Minibinder design against an IrrE N-terminal-like domain-containing protein

The target was the IrrE N-terminal-like domain-containing protein from Aeriscardovia aeriphila.

Target sequence: MRFMVTANVPTYGLKYKPYDEMENDAIKILRGFEGGKFLKVPQALDVDSFVEFYMNATIDYARLSQDGSILGLSTLAQTSVTVFSEDGSAQSRSYPENTILLDVDIYLHSSSARSRFTFMHECAHLHYHKNLAGAVQYCNKGNQRNRCEVQANCLAAALLMPEPMVHCAFDNELKGK

Starting binder sequence: KDKDDDDDEDRREAYLKIYYEVKKYFQTDKPPKKFSDDKVWDALEIFADVVFNGGNEDALDKLDKLFS

Structure prediction before any mutation:
Amino acid sequence: MRFMVTANVPTYGLKYKPYDEMENDAIKILRGFEGGKFLKVPQALDVDSFVEFYMNATIDYARLSQDGSILGLSTLAQTSVTVFSEDGSAQSRSYPENTILLDVDIYLHSSSARSRFTFMHECAHLHYHKNLAGAVQYCNKGNQRNRCEVQANCLAAALLMPEPMVHCAFDNELKGK
Amino acid sequence: KDKDDDDDEDRREAYLKIYYEVKKYFQTDKPPKKFSDDKVWDALEIFADVVFNGGNEDALDKLDKLFS
């Protein structure tokens, strides 16, 4: 089974967003999650709870490519996804829409920061790109970014490192006691 | 001491500068050559230690070295 969505998302329905707008979008999202607590005190976002309870997304882990080129994907519609066994053989898994798959090598080998960013990047596709053509969005390692990938990165970074909380954390950390 | 307060403000400004450079990396389809994906992932891990987990002496030094 071939993937239904390419790394290059069609421009149909994709709106230009200034990065200040995406920062504001992140603040709105965080204000609406768990009473806004991630905007009150600097603390690491609980990505697992965010994905499950705010995004209502299904999470799974699989080997997404034979060469490690696909770091994660999100399903925008019910579809079949090709995954790989350790011996390289392909198999098909069916997923509902609103599913995030993280590559097992990223999960096993990466720091928590990298895996957290990959999760939030896929959340950003589910948040911004549901109305675009195609059933699956991919995060490719090292590829030059298209506009959908830039939007996903910007929202993910803003959710994980919201500017007001970064300032607050540095003010608290650097004040004497 | 005023000297200690000045050092803290200088460190704050340095870390905010790195924070904005990391943000800028994500805001472009052609990131600067001084960045690589591996450096950005390392920086995100260090930022998590510094900003949200209270940091430690090694984390701040590692962040300085990563982009010096």
């Amino acid at each position: 089974m071939r993937f239904m969505v390419t790394a290059n998302v069609p421009t149909y329905g994709l709106k230009y967003k200034p990065y200040d707008e995406m920062e504001n979008d992140a603040i709105k999202i965080l204000r609406g999650f768990e009473g806004g607590k991630f905007l009150k005190v600097p603390q690491a976002l609980d990505v697992d709870s965010f994905v499950e309870f705010y995004m209502n997304a299904t999470i799974d882990y699989a080997r997404l490519s034979q060469d490690g080129s696909i770091l994660g994907l999100s399903t925008l519609a019910q579809t079949s996804v090709t995954v790989f066994s350790e011996d390289g053989s392909a198999q098909s898994r069916s997923y509902p829409e609103n599913t995030i798959l993280l590559d097992v090598d990223i999960y096993l080998h990466s720091s928590s920061a990298r895996s957290r960013f990959t999760f939030m990047h896929e959340c950003a596709h589910l948040h911004y790109h549901k109305n675009l053509a195609g059933a699956v969005q991919y995060c490719n390692k090292g590829n030059q970014r298209n506009r959908c990938e830039v939007q996903a990165n910007c929202l993910a970074a803003a959710l994980l490192m919201p500017e007001p909380m970064v300032h607050c954390a540095f003010d608290n950390e650097l004040k004497g006691k | 001491k005023d000297k200690d307060d000045d050092d803290d403000e200088d460190r704050r400004e340095a870390y905010l500068k790195i924070y904005y450079e990391v943000k800028k990396y994500f805001q472009t389809d052609k990131p600067p050559k001084k960045f690589s994906d591996d450096k950005v992932w390392d920086a995100l891990e260090i930022f998590a230690d510094v900003v949200f987990n209270g940091g430690n002496e090694d984390a701040l030094d590692k962040l300085d070295k990563l982009f010096s």

All structures and binding outcomes below are computational predictions, and none was measured.

The first variant, Y15F/W41F, ranked about the same as the starting design and was not kept. Binder Phe15 lay against target Phe170 as the tyrosine had, and binder Phe41 covered target Arg114 and Phe117 as the tryptophan had. Plain aromatic rings appeared adequate at both sites.

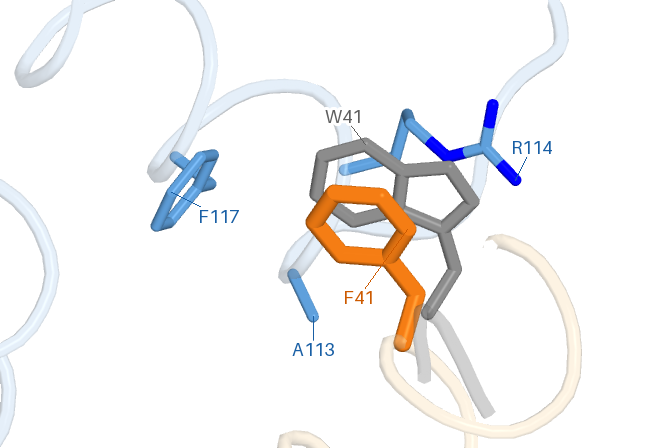
W41F beside target Ala113, Arg114 and Phe117, with the old side chain in gray, the new one in orange and target residues in blue. These views use one predicted model apiece and draw its polar contacts as dashes; the text counts only contacts that most of the models share.

With Y15L/T28I/E45Q/F52Y, predicted affinity was far lower, and the binder could not be placed reliably. In the starting design, its Tyr15 had rested on target Phe170, Glu45 on Ala113, and Phe52 on Pro42, Gln43, Ala44, Met161 and Met165, while Thr28 only grazed Val150. The loss could not be traced to any one mutation.

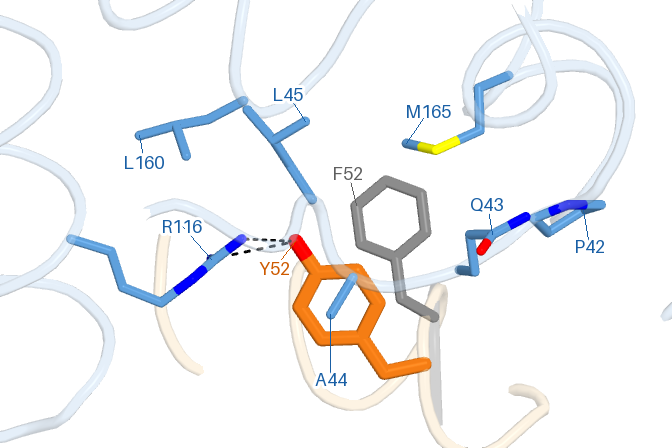
F52Y with nearby target residues, including Pro42, Gln43, Ala44 and Met165.

Y20L/F26M ranked worse than the starting design and gave no dependable binding geometry. Binder Tyr20 had hydrogen-bonded to target Glu163 and His167, which a leucine side chain cannot do. Binder Phe26 had sat against target Phe117, Asn153 and Ala157, where a flexible methionine might fit less snugly than a ring.

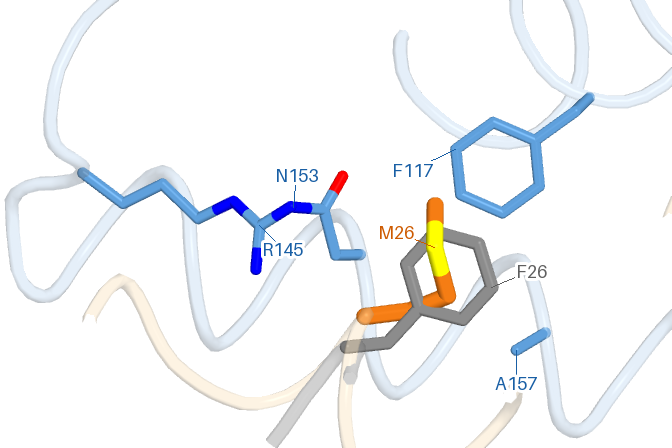
F26M near target Phe117, Asn153 and Ala157, with the variant overlaid on the earlier design's pose.

D8A/D29N/L44V/F47L was expected to reduce affinity greatly, and its placement was uncertain. Binder Asp8 had touched target Leu174, and Asp29 had brushed Val150. Binder Leu44 had met target Phe117 and Met161, and Phe47 had met Phe170, so shrinking these two hydrophobic side chains may have left gaps.

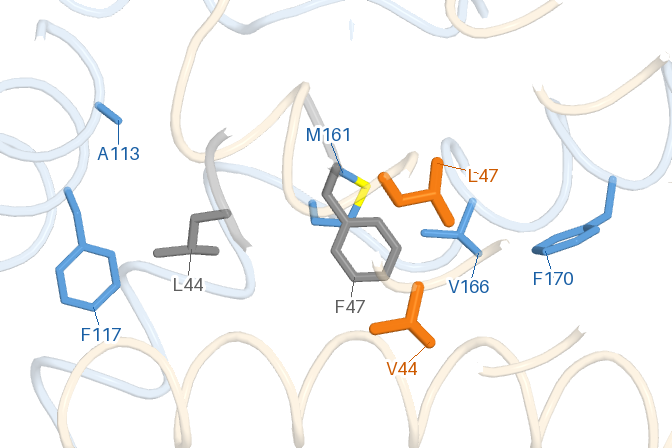
F47L and L44V with target Ala113, Phe117, Met161, Val166 and Phe170.

The predicted effect of K23S/E45Q was strongly negative, with no well-defined complex. Binder Lys23 had formed salt bridges with target Glu23 and Glu163, and serine has neither the charge nor the reach to replace it. That was a plausible cause, although E45Q, next to target Ala113, could also have contributed.

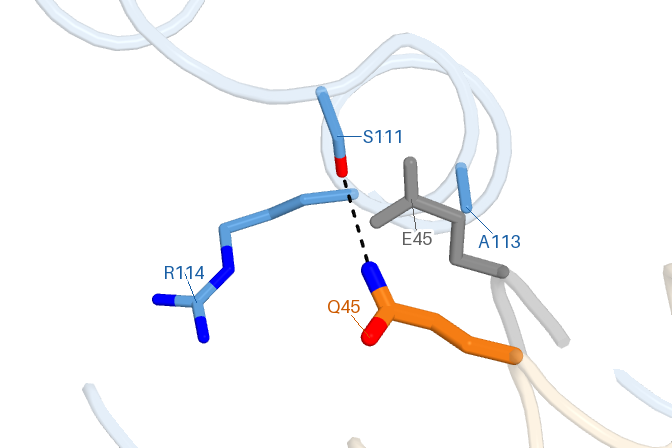
E45Q near target Ser111, Ala113 and Arg114.

E9I/D37E/W41F/G55I ranked better and became the best design so far. In a binder loop, Gly55 had made no steady contact, whereas Ile55 reached target Phe170, Glu173 and Leu174. This added packing was the likeliest source of the gain, though it was not tested alone. Binder Phe41 kept the tryptophan's partners, Glu37 just reached target Arg114, and Ile9 stayed out of the interface.

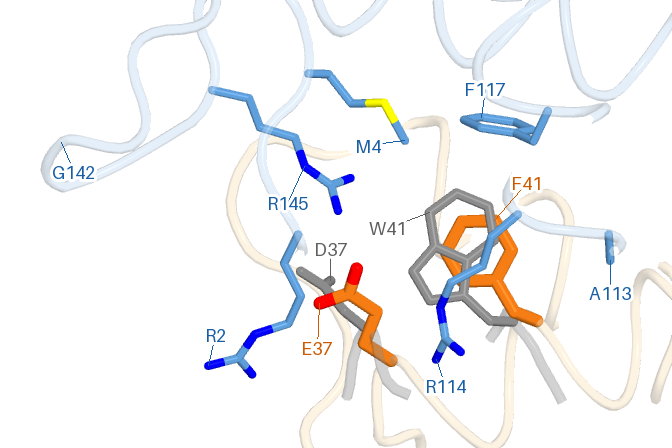
W41F and D37E with target residues including Arg114, Phe117 and Arg145.

L16A/F26H/D29S/F41V ranked far worse than this new best, and the binder found no convincing position. Its Leu16 had lain against target His167 and Phe170, Phe26 against Phe117, Asn153 and Ala157, and Phe41 against Arg114 and Phe117. Smaller or more polar replacements probably stripped away hydrophobic packing along both binding helices. Binder Asp29 had been only marginally involved.

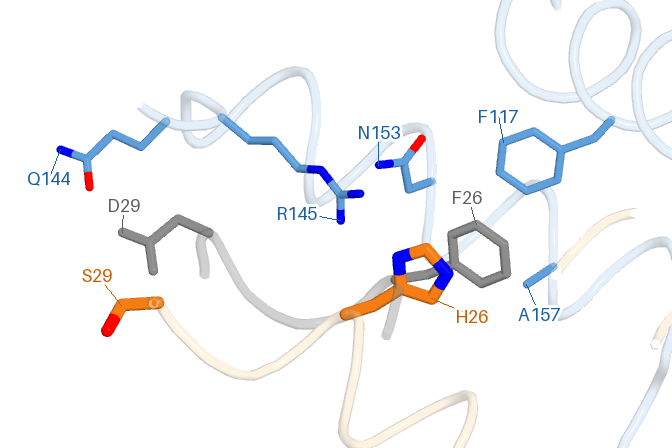
F26H and D29S near target Phe117, Gln144, Arg145, Asn153 and Ala157, with the variant overlaid on the earlier design's pose.

The modelled interface deteriorated with D8N/F41Y/F47Y/A48D, even though binder Asp48 made a new salt bridge with target Arg116. Binder Tyr47 stayed on target Met161 but traded Phe170 for Val166, and binder Leu16 also lost Phe170. Tyr41 kept the old contacts, while Asn8 gave up a faint one with target Leu174. Added polarity near the hydrophobic surface may have cost more than the salt bridge returned.

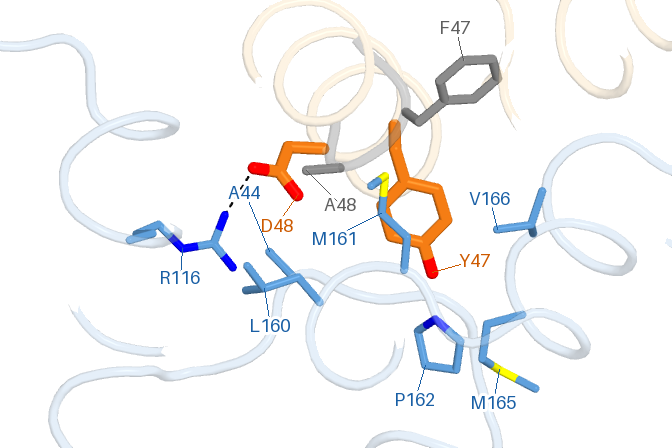
F47Y and A48D with target residues including Arg116, Leu160, Met161 and Val166.

Predicted affinity was lower for L44F/F47W/V51A/L63M. The larger side chains touched more of the target, with binder Phe44 adding Ala157 and Leu160, and Trp47 adding Val166. Binder Ala51 lost target Val166 but gained packing and a backbone hydrogen bond with Gln43, and Met63 lost a slight contact with Phe170. The contacts did not clearly explain the decline.

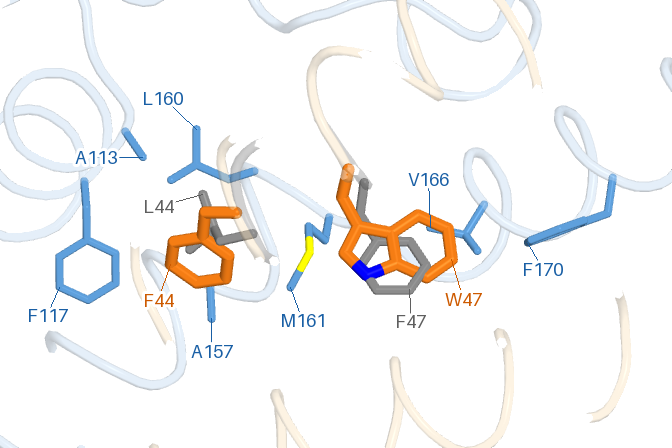
L44F and F47W with target residues including Phe117, Leu160, Met161 and Phe170.

The single mutation E45P ranked worse. Binder Pro45 still touched target Ala113, as the glutamate had, so the contacts offered no explanation. Proline lacks a backbone amide hydrogen and may have strained the binder's second helix, and it also removed a negative charge near target Arg114.

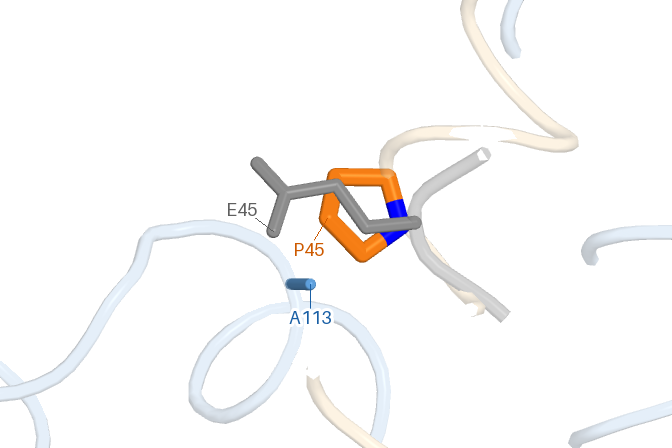
E45P beside target Ala113.

Y19L had a negative predicted effect. Binder Tyr19 had packed against target Met161, Glu163 and Val166 while hydrogen-bonding to the backbone of Met161 and Glu163. Leucine kept the packing on Met161 and Val166 but lost the hydrogen bonds, and neighbouring binder Tyr20 lost its bond to Glu163. The site therefore seemed to suit a long aromatic side chain with a hydroxyl at its tip.

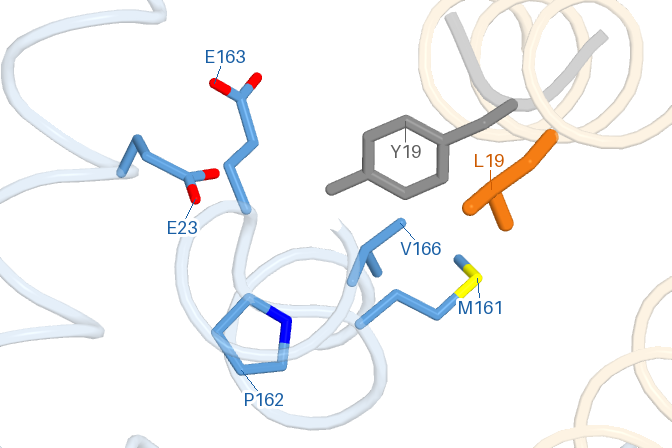
Y19L with target Glu23, Met161, Pro162, Glu163 and Val166.

Q27I/F41W was expected to reduce affinity. Binder Ile27 still lay against target Tyr19 and Cys154, but the backbone hydrogen bond that Gln27 had made with that tyrosine was gone. Binder Trp41 kept target Phe117 and lost Arg114. Since tryptophan and phenylalanine had looked comparable in the first variant, position 27 was the more likely cause.

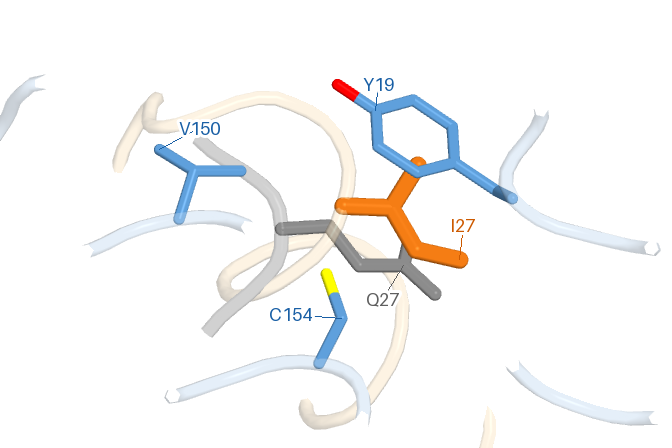
Q27I with target Tyr19, Val150 and Cys154.

Y20K left predicted affinity essentially unchanged and was not adopted. Binder Tyr20 had hydrogen-bonded to target Glu163 and His167, whereas the lysine made no lasting contact. Those bonds were apparently dispensable, which pointed toward F26M as the trouble in Y20L/F26M, although leucine at position 20 was never tested alone.

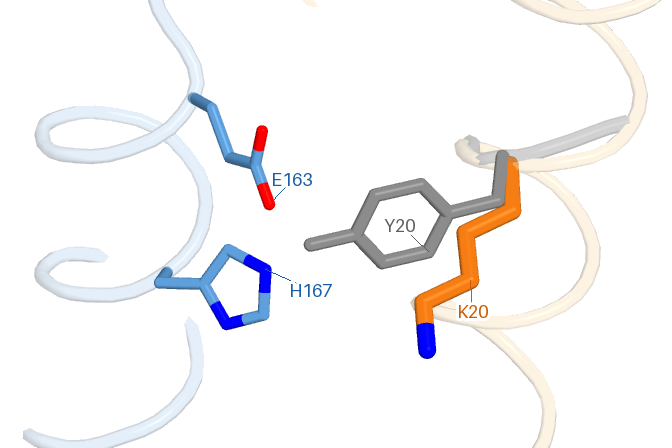
Y20K near target Glu163 and His167.

Y15F/E37D/F52Y/I55P ranked worse than the best design so far. Binder Phe15 and Tyr52 kept their predecessors' contacts, and Asp37 brushed target Arg145 instead of Arg114. Binder Pro55 held target Phe170 and Glu173 but exchanged Leu174 for Ala169. Binder Leu16 and Phe47 both came away from Phe170, so looser packing around that ring may have been responsible.

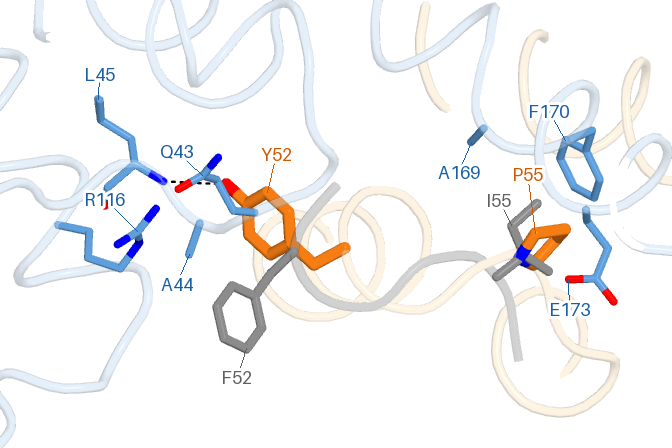
F52Y and I55P with target residues including Gln43, Ala44, Ala169, Phe170 and Glu173.

The modelled interface improved with V51F, which was carried forward. Binder Val51 had reached only target Met165 and Val166. Phenylalanine kept both and extended to Gln43, Met161, Ala169 and Phe170. Its ring probably filled a largely hydrophobic space that valine was too small to occupy, outweighing some lost packing elsewhere, such as that between binder Leu44 and target Phe117.

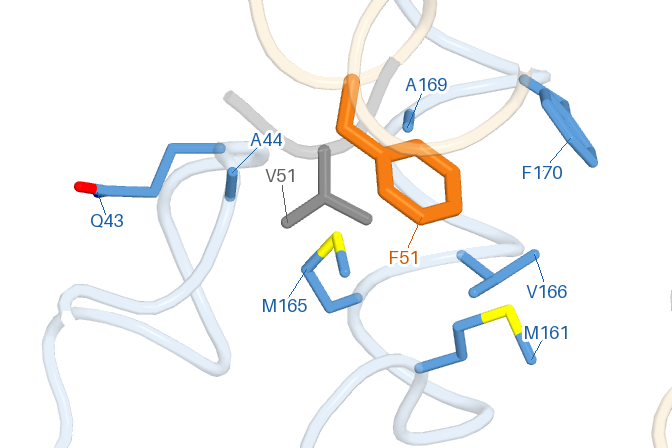
V51F with target Gln43, Ala44, Met161, Met165, Val166, Ala169 and Phe170.

D8R/T28G was expected to enhance affinity further and became the best design so far. Binder Asp8 had touched target Leu174, whereas Arg8 lay against Glu173, where a positive charge may be more suitable. Gly28 gave up the threonine's light contacts with target Tyr19 and Val150. Binder Arg12 gained a hydrogen bond to the backbone of target His167, and binder Ile55 formed backbone hydrogen bonds with target Asn172 and Leu174. Either mutation could have produced the gain.

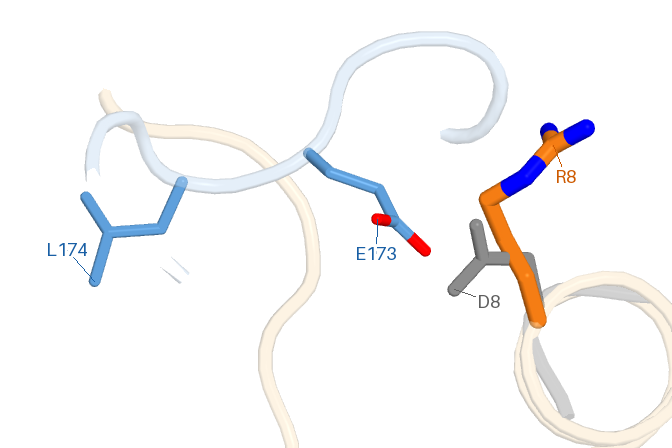
D8R near target Glu173 and Leu174.

R8K/Y15W/K23E/F41L ranked far worse, and no trustworthy complex emerged. Binder Lys23 had been paired with target Glu23, so the reversal would have set like charges against each other. The other mutations altered the binder's contacts with target Glu173 (Arg8), Phe170 (Tyr15), and Ala113, Arg114 and Phe117 (Phe41), and may have shared the blame.

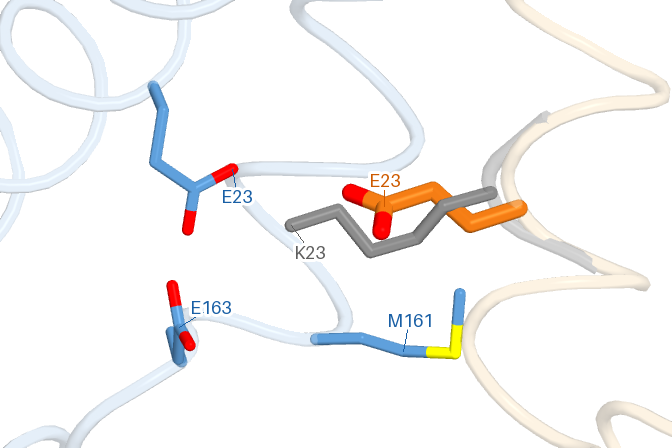
K23E near target Glu23, Met161 and Glu163, with the variant overlaid on the earlier design's pose.

The best design overall carried D8R/E9I/T28G/D37E/W41F/V51F/G55I. It ranked far better than the starting design, and its interface was predicted with confidence.

Final binder sequence: KDKDDDDRIDRREAYLKIYYEVKKYFQGDKPPKKFSEDKVFDALEIFADVFFNGINEDALDKLDKLFS

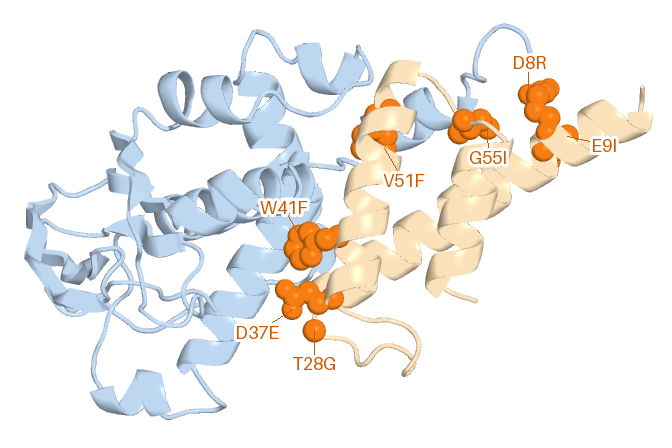
The final complex, with the target in pale blue, the binder in pale orange and the side chains that differ from the start as orange spheres.

Overall, the predictions favored close hydrophobic packing on the target surface formed by Met161, Met165, Val166, Ala169 and Phe170. The clearest single gain came from phenylalanine at binder position 51. Binder Tyr15, Leu16, Phe47 and Ile55 also gathered around target Phe170, with Leu44 on Met161. At a second patch around target Phe117, the better designs had phenylalanine at binder position 26 and an aromatic ring at 41, although changes there always came with other mutations.

Among the polar contacts, the predictions favored tyrosine at binder position 19, bonded to the backbone of target Met161, and lysine at 23, facing target Glu23. Binder Gln27 also appeared worth keeping, while Tyr20 could be replaced by lysine. The final model placed binder Arg8, Arg11 and Arg12 by target Asp171 and Glu173, and binder Glu37 and Asp38 by target Arg114. The predictions argued against leucine at binder position 19 and proline at 45. Less directly, they argued against removing the positive charge at 23, shrinking the hydrophobic side chains that met the target, or adding polar groups at 47 and 48.